# Minibinder variants against a winged helix-turn-helix protein

The target was a winged helix-turn-helix domain-containing protein from Enterobacteriaceae.

Target sequence: MYSNQGSKNNLNGSEASSWPPGSTSNKDNRDMVLFGYNLYNTALVNIKESTITSITVQNVGKTIILKTTMMRLFIFFLNRGTDRLISVDEILKEVWDNYHLSSSSQRLWQVLQSLKTKLGTLGIPDDFIVRTEAGGYRVKIEFVIPLYYQRKKVSS

Starting binder sequence: DNEDEDDDFEDDEEFTEEQDRLFNELFAEFLAILERAKKRKGGKPLSRSEIKREFKRFYEEHKDEFSKHFPFNIDFRDLFEYFYELVKKQ

The predicted pose of the binder on its target:
Amino acid sequence: MYSNQGSKNNLNGSEASSWPPGSTSNKDNRDMVLFGYNLYNTALVNIKESTITSITVQNVGKTIILKTTMMRLFIFFLNRGTDRLISVDEILKEVWDNYHLSSSSQRLWQVLQSLKTKLGTLGIPDDFIVRTEAGGYRVKIEFVIPLYYQRKKVSS
Amino acid sequence: DNEDEDDDFEDDEEFTEEQDRLFNELFAEFLAILERAKKRKGGKPLSRSEIKREFKRFYEEHKDEFSKHFPFNIDFRDLFEYFYELVKKQ
Repeated sequence: MYSNQGSKNNLNGSEASSWPPGSTSNKDNRDMVLFGYNLYNTALVNIKESTITSITVQNVGKTIILKTTMMRLFIFFLNRGTDRLISVDEILKEVWDNYHLSSSSQRLWQVLQSLKTKLGTLGIPDDFIVRTEAGGYRVKIEFVIPLYYQRKKVSS
Repeated sequence: DNEDEDDDFEDDEEFTEEQDRLFNELFAEFLAILERAKKRKGGKPLSRSEIKREFKRFYEEHKDEFSKHFPFNIDFRDLFEYFYELVKKQ
């Protein structure tokens, strides 16, 4: 499972079959669709179902469901997946304001603590998403592998 | 294809009104502690490390309240950074 798109805003053109994970744009076909993510080879995120499912031997099949705003917050972190600082203002805009929801840094903090707790039940480390002294967040993107499937048109 | 498409889903894991009130009361108590510490210094601003030390004492004193009323696993580092940001906005 490997990335050609989805979590990168800075994708570059390169050969699809030889691509390192998460480094380049998909040149094969515009029909590739982001299905979800593999996290730490520990859990699978399914975007459409809003689920995160353990794939460890100890917890195989254990599944949590995230409500809409929490999944949107999580996907935002996974898609921005660089070692760069992600600002609170950007998160509030992209996860709440653009969806016509009231937002505040307190609400973000609350939802994020719940998200980190749920991720912890699946074995995702607490330092996967960290608040920094500079007042924003960093994500350990090197443990995130976007998953794609090729869309097939069935009698359009 | 079912009720999952309904827009009545609220923000996930929102604080209840009681939890919001308690959280704000705890923060207000922390601000009062910082004001007393500032007065002991003759009114000079507290450094980040001084505020962190006061927060550590405050957190240890109130950790049962935090864990009883907030079912989330609250990371000390995350809570301090959040309280510190709120203090700076005062």

Every structure and binding outcome here was computed, not measured.

## D11→E

In the prediction, D11→E was a non-event for binding. In the binder's first helix, D11 had grazed target T69, and the longer glutamate brushed target K67, T68 and T69. The replacement kept the negative charge and added only faint contacts, which probably explained the lack of effect. The starting design remained the parent.

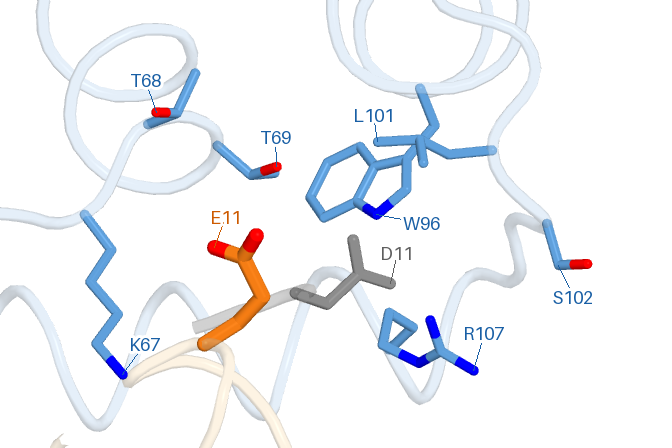
D11→E near target K67, T68 and T69, with the old side chain in gray, the new one in orange and target residues in blue. The close-ups each come from a single predicted structure, whose polar contacts are dashed; the text follows the consensus of the predictions, so the two can differ.

## I74→V and D75→N

With I74→V and D75→N together, binding to the target rose, per the model. Both sat in a binder loop. The smaller valine gave up the packing of I74 against target W109, while position 75 traded light contact with target Q113 and K116 for light contact with target D126.

Elsewhere, binder F15 settled against target R107 and V111, and binder D20 formed a salt bridge with that arginine. Binder E14 lost its packing against target R107, and binder D78 its hydrogen bond to target Q113. The new contacts may have outweighed the losses, though neither replacement could be credited alone. This variant became the parent.

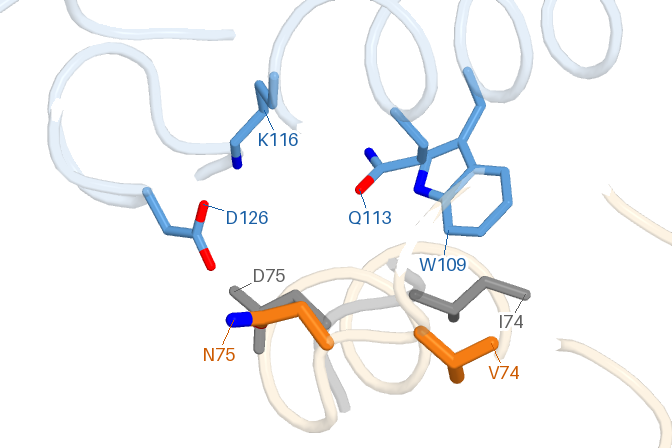
I74→V and D75→N with target W109, Q113, K116 and D126.

## D12→T and Y82→N

The variant carrying D12→T and Y82→N was predicted to bind far worse, and could not be placed reliably on the target. Binder D12, in the first helix, had made no lasting contact. Binder Y82, in the fourth, had lain against target W109 and R131 and hydrogen-bonded to the backbone of target Q106. Asparagine lacks tyrosine's reach and aromatic surface, making it the likelier cause, although it was not tested alone. Neither replacement was kept.

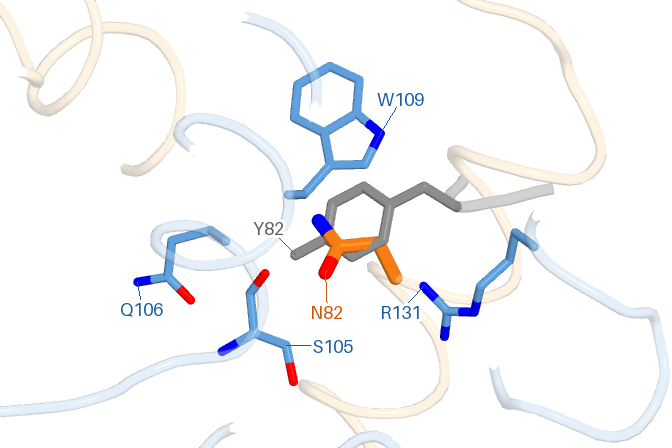
Y82→N among target S105, Q106, W109 and R131.

## P71→L and Y82→F

All told, the P71→L and Y82→F variant bound far more weakly in the model, with no dependable placement. Phenylalanine kept the ring of binder Y82 but lacked the hydroxyl for bonding to the backbone of target Q106. Binder P71 had only skimmed target S114, yet its rigidity might have shaped its loop. Both variants at position 82 were consistent with a need for tyrosine, but each carried a second change. The parent stayed.

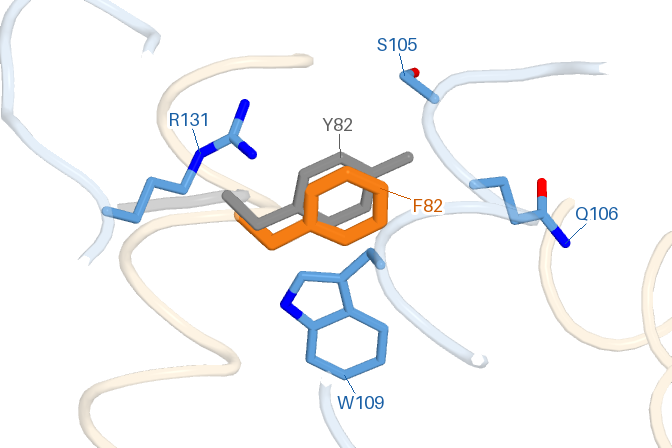
Y82→F beside target S105, Q106, W109 and R131.

## F15→Y

With F15→Y in place, the binder was predicted to underperform the parent. In the loop after the binder's first helix, F15 had nestled against target R107, Q110 and V111, with a backbone hydrogen bond to R107. Tyrosine lay against target S102 and R107 instead, the binder shifted, and its N73 lost a backbone hydrogen bond to target T117. The partly nonpolar site seemed to accommodate a hydroxyl poorly. F15 was retained.

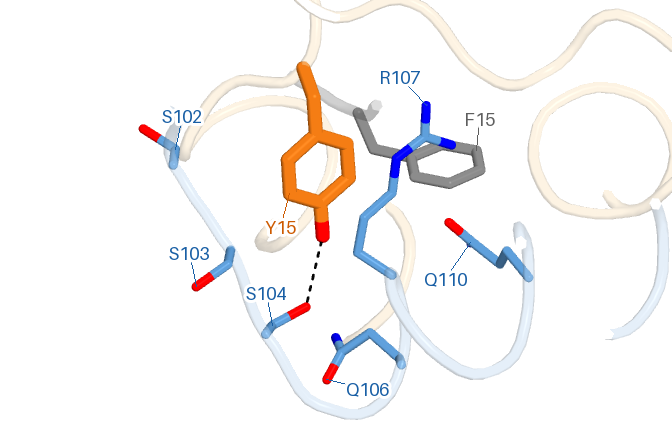
F15→Y near target S102, R107 and Q110, with the old binder laid onto the new pose.

## D78→K

Introducing D78→K greatly decreased the binder's predicted affinity. From the fourth helix, binder D78 had formed a salt bridge with target K116. Lysine put a positive charge opposite another, so repulsion was a plausible cause, although the modelled complex was too uncertain to show new contacts. The replacement was dropped.

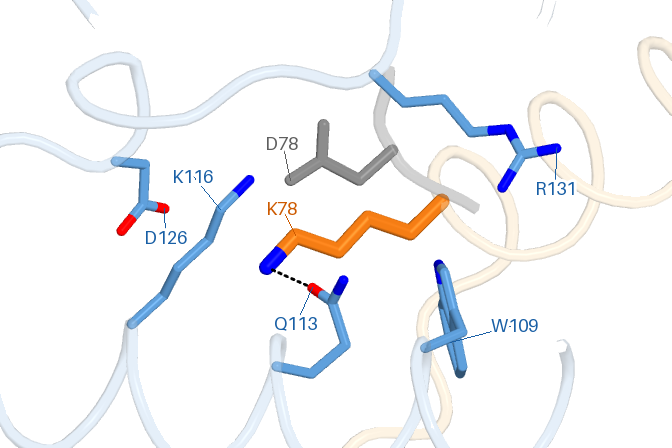
D78→K with target W109, Q113, K116, D126 and R131.

## E14→D

As modelled, E14→D made little difference to binding. In the first helix, binder E14 had only brushed target K67, M70 and R107, so the shorter aspartate presumably gave up little by losing touch. Farther away, binder E81 exchanged a close approach of like charges with target E133 for packing and a hydrogen bond to its backbone, without evident net benefit. The parent was unchanged.

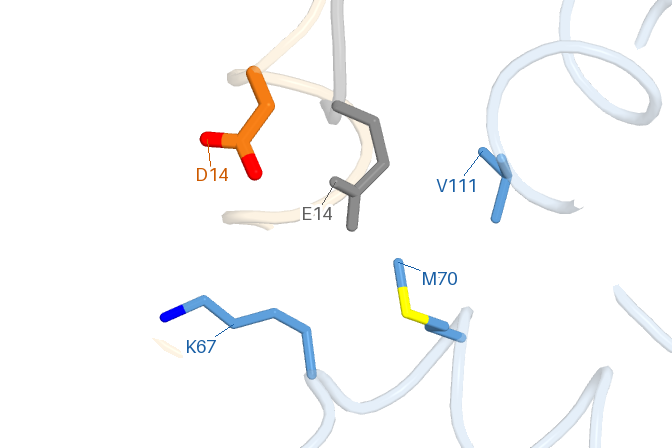
E14→D near target K67, M70 and V111.

## E10→R

When E10→R was tried, computed binding held steady. Binder E10, in the first helix, had hydrogen-bonded to target T68, whereas arginine found no stable partner. That bond apparently contributed little, and this position tolerated a charge reversal. The replacement was not carried forward.

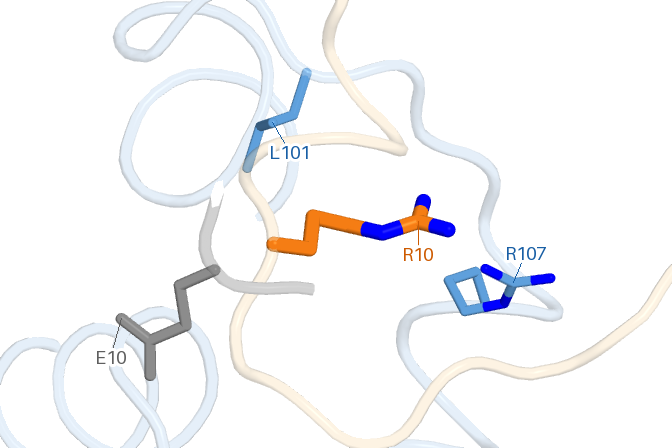
E10→R with target L101 and R107, the old binder superimposed on the new pose.

## R48→V and R77→L

The R48→V and R77→L variant was expected to bind far worse, and its position on the target was unresolved. Binder R48, in the third helix, had made a salt bridge with target E133, which a short, uncharged valine could not supply. Binder R77, in the fourth helix, had no consistent target contact. Losing the bridge was the simpler explanation, but an effect of the leucine could not be excluded. Both arginines stayed.

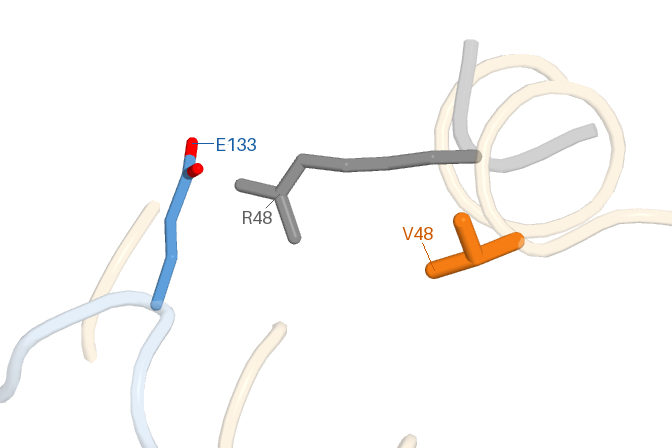
R48→V beside target E133.

## N73→K

Overall, the N73→K variant bound more strongly in the prediction. This binder loop position kept its backbone hydrogen bond to target T117, and lysine also packed against that threonine. Its long hydrocarbon stem may have covered the threonine's methyl group better than asparagine could. The variant became the parent.

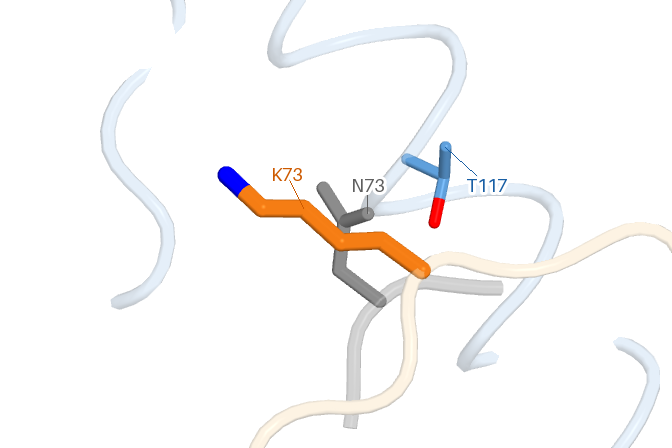
N73→K next to target T117.

## E13→W

Carrying E13→W, the binder fell short of the parent in modelled binding. In the first helix, binder E13 had lightly touched target K67, T69 and R107. Tryptophan packed against target Q110 and made a backbone hydrogen bond to target R107, but the binder moved.

Although binder E81 gained packing against target R131, binder F15 lost its packing and D20 its salt bridge with target R107, and binder F72 no longer rested on target Q110. The bulky ring appeared to displace more useful contacts than it made, and was not kept.

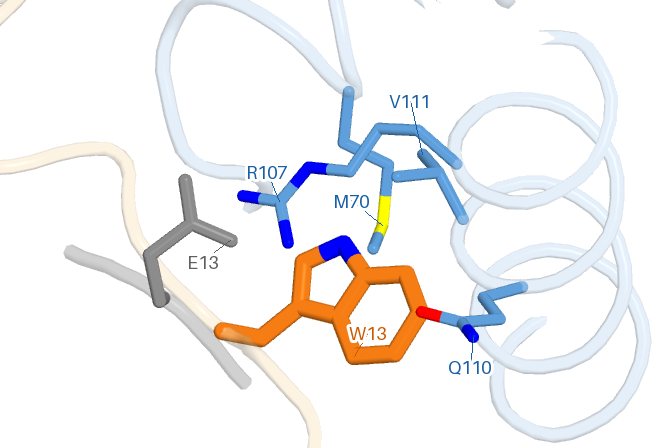
E13→W with target M70, R107, Q110 and V111, the old binder overlaid on the new pose.

## F23→H

Introducing F23→H decreased the computed affinity. From the second helix, binder F23 had packed against target Q106 and W109. Histidine stayed against the glutamine and hydrogen-bonded to it, but left the tryptophan.

The binder shifted, bringing its F70 and V74 onto target W109 and its E81 onto target R131. It also lost the salt bridge from its D20 to target R107 and the backbone hydrogen bond from its K73 to target T117. A smaller, polar ring was probably a poorer partner for the tryptophan. F23 stayed.

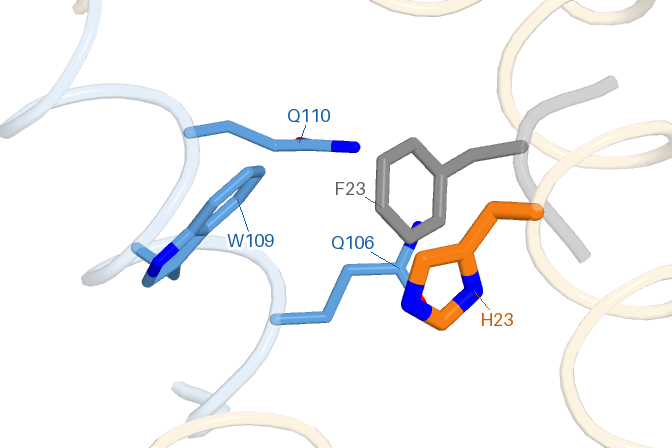
F23→H beside target Q106, W109 and Q110.

## F15→Y and E85→Q

By the prediction, F15→Y with E85→Q was a large loss for binding. In the binder's loop, tyrosine again kept packing against target R107 but lost it with target Q110 and V111. In the binder's fourth helix, neutral Q85 replaced a salt bridge to target R131 with a hydrogen bond and packing. The lost charge may have added to the tyrosine's cost, but F15→Y had been tried alone only on an earlier parent, so their shares were uncertain. Neither was kept.

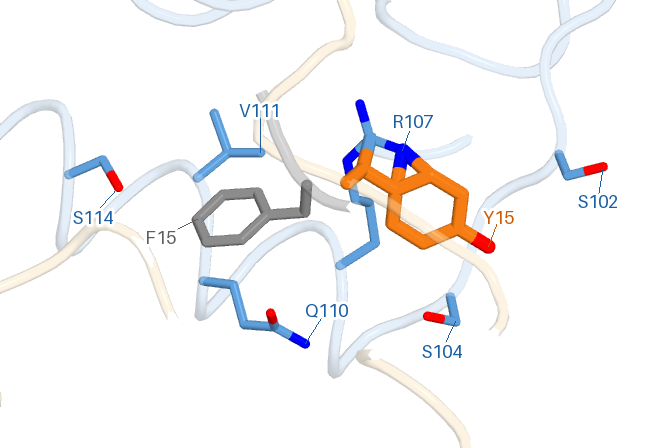
F15→Y among target S102, R107, Q110, V111 and S114.

## F70→N

With F70→N, binding dropped sharply, per the model, and no trustworthy arrangement of the complex emerged. Binder F70, a loop residue, had only grazed target Q110, so its target contacts did not explain the result. The ring might have supported the binder's own fold. The parent kept F70.

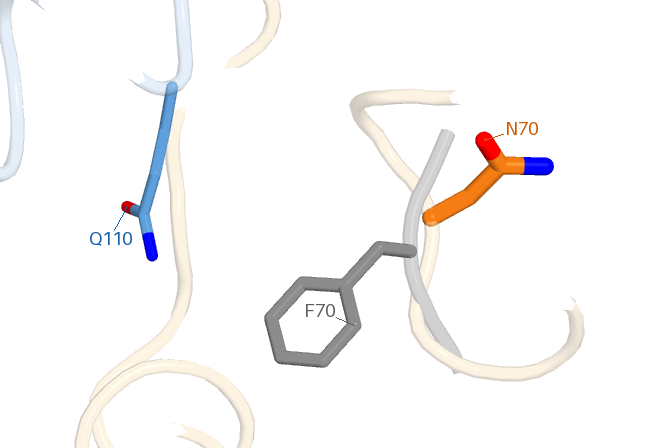
F70→N near target Q110, with the variant laid onto the earlier design's pose.

## Q19→L

The Q19→L variant was predicted to bind far better. In the second helix, binder Q19 had made no persistent contact, whereas leucine packed against target Q110. Nearby, binder F15 gained a backbone hydrogen bond to target R107 and packing against target S114, and binder D20 gained a hydrogen bond to target Q110. The nonpolar side chain plausibly filled a gap and helped seat its neighbours. This variant became the parent.

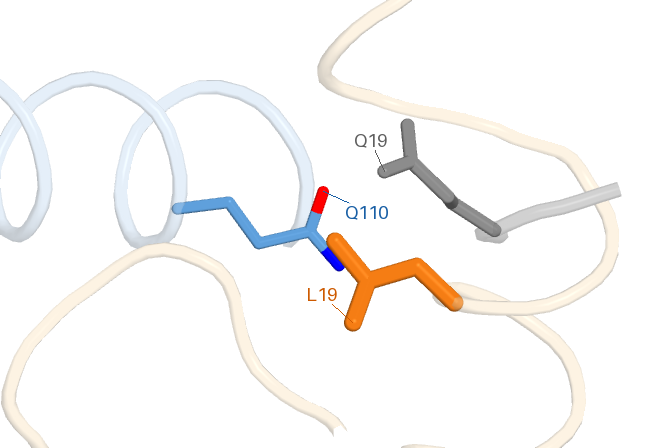
Q19→L beside target Q110.

## E85→D

On balance, the E85→D variant bound about as well as the parent in the model. In this parent's fourth helix, E85 only skimmed target R131 and G135, while aspartate formed a salt bridge with the arginine. An ion pair can add little when water competes for both charges, which may have applied here. The replacement was not adopted.

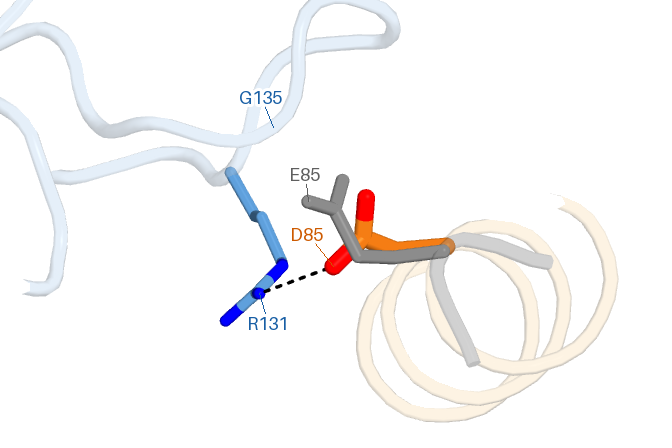
E85→D with target R131 and G135.

## The final design

The best design carried I74→V, D75→N, N73→K and Q19→L. It was predicted to bind far better than the starting design, with a confidently modelled interface.

Final binder sequence: DNEDEDDDFEDDEEFTEELDRLFNELFAEFLAILERAKKRKGGKPLSRSEIKREFKRFYEEHKDEFSKHFPFKVNFRDLFEYFYELVKKQ

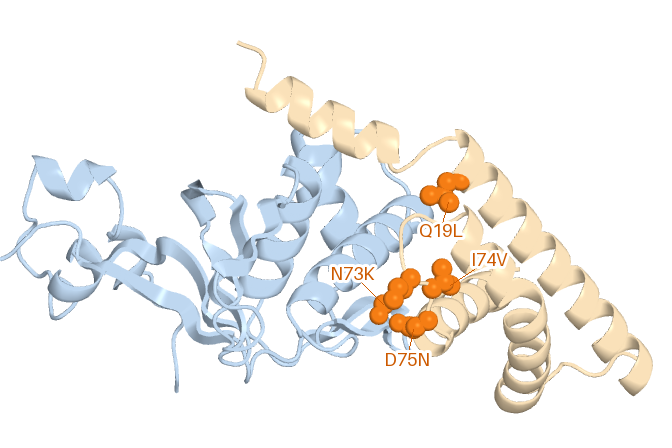
The final complex, with the target in pale blue, the binder in pale orange and side chains that differ from the start as orange spheres.

## What the predictions favored

The predictions favored nonpolar and aromatic packing along the target's helix from S105 to T117. Binder F15 covered target R107, Q110, V111 and S114, binder L19 met target Q110, and binder F23, F72, L79 and Y82 gathered around target W109. Binder Y82 also hydrogen-bonded to the backbone of target Q106, and lysine was preferred to asparagine at binder position 73, beside target T117.

Complementary charges flanked this packing: binder D20 with target R107, binder D78 with target K116, and binder R48 with target E133. The single replacements at binder positions 10, 11, 14 and 85 mattered little.

Within the binder, the predictions argued against more polar side chains at 15, 23 and 70, tryptophan at 13 and a positive charge at 78. Less certainly, since those variants carried paired replacements, they also favored keeping tyrosine at 82 and arginine at 48.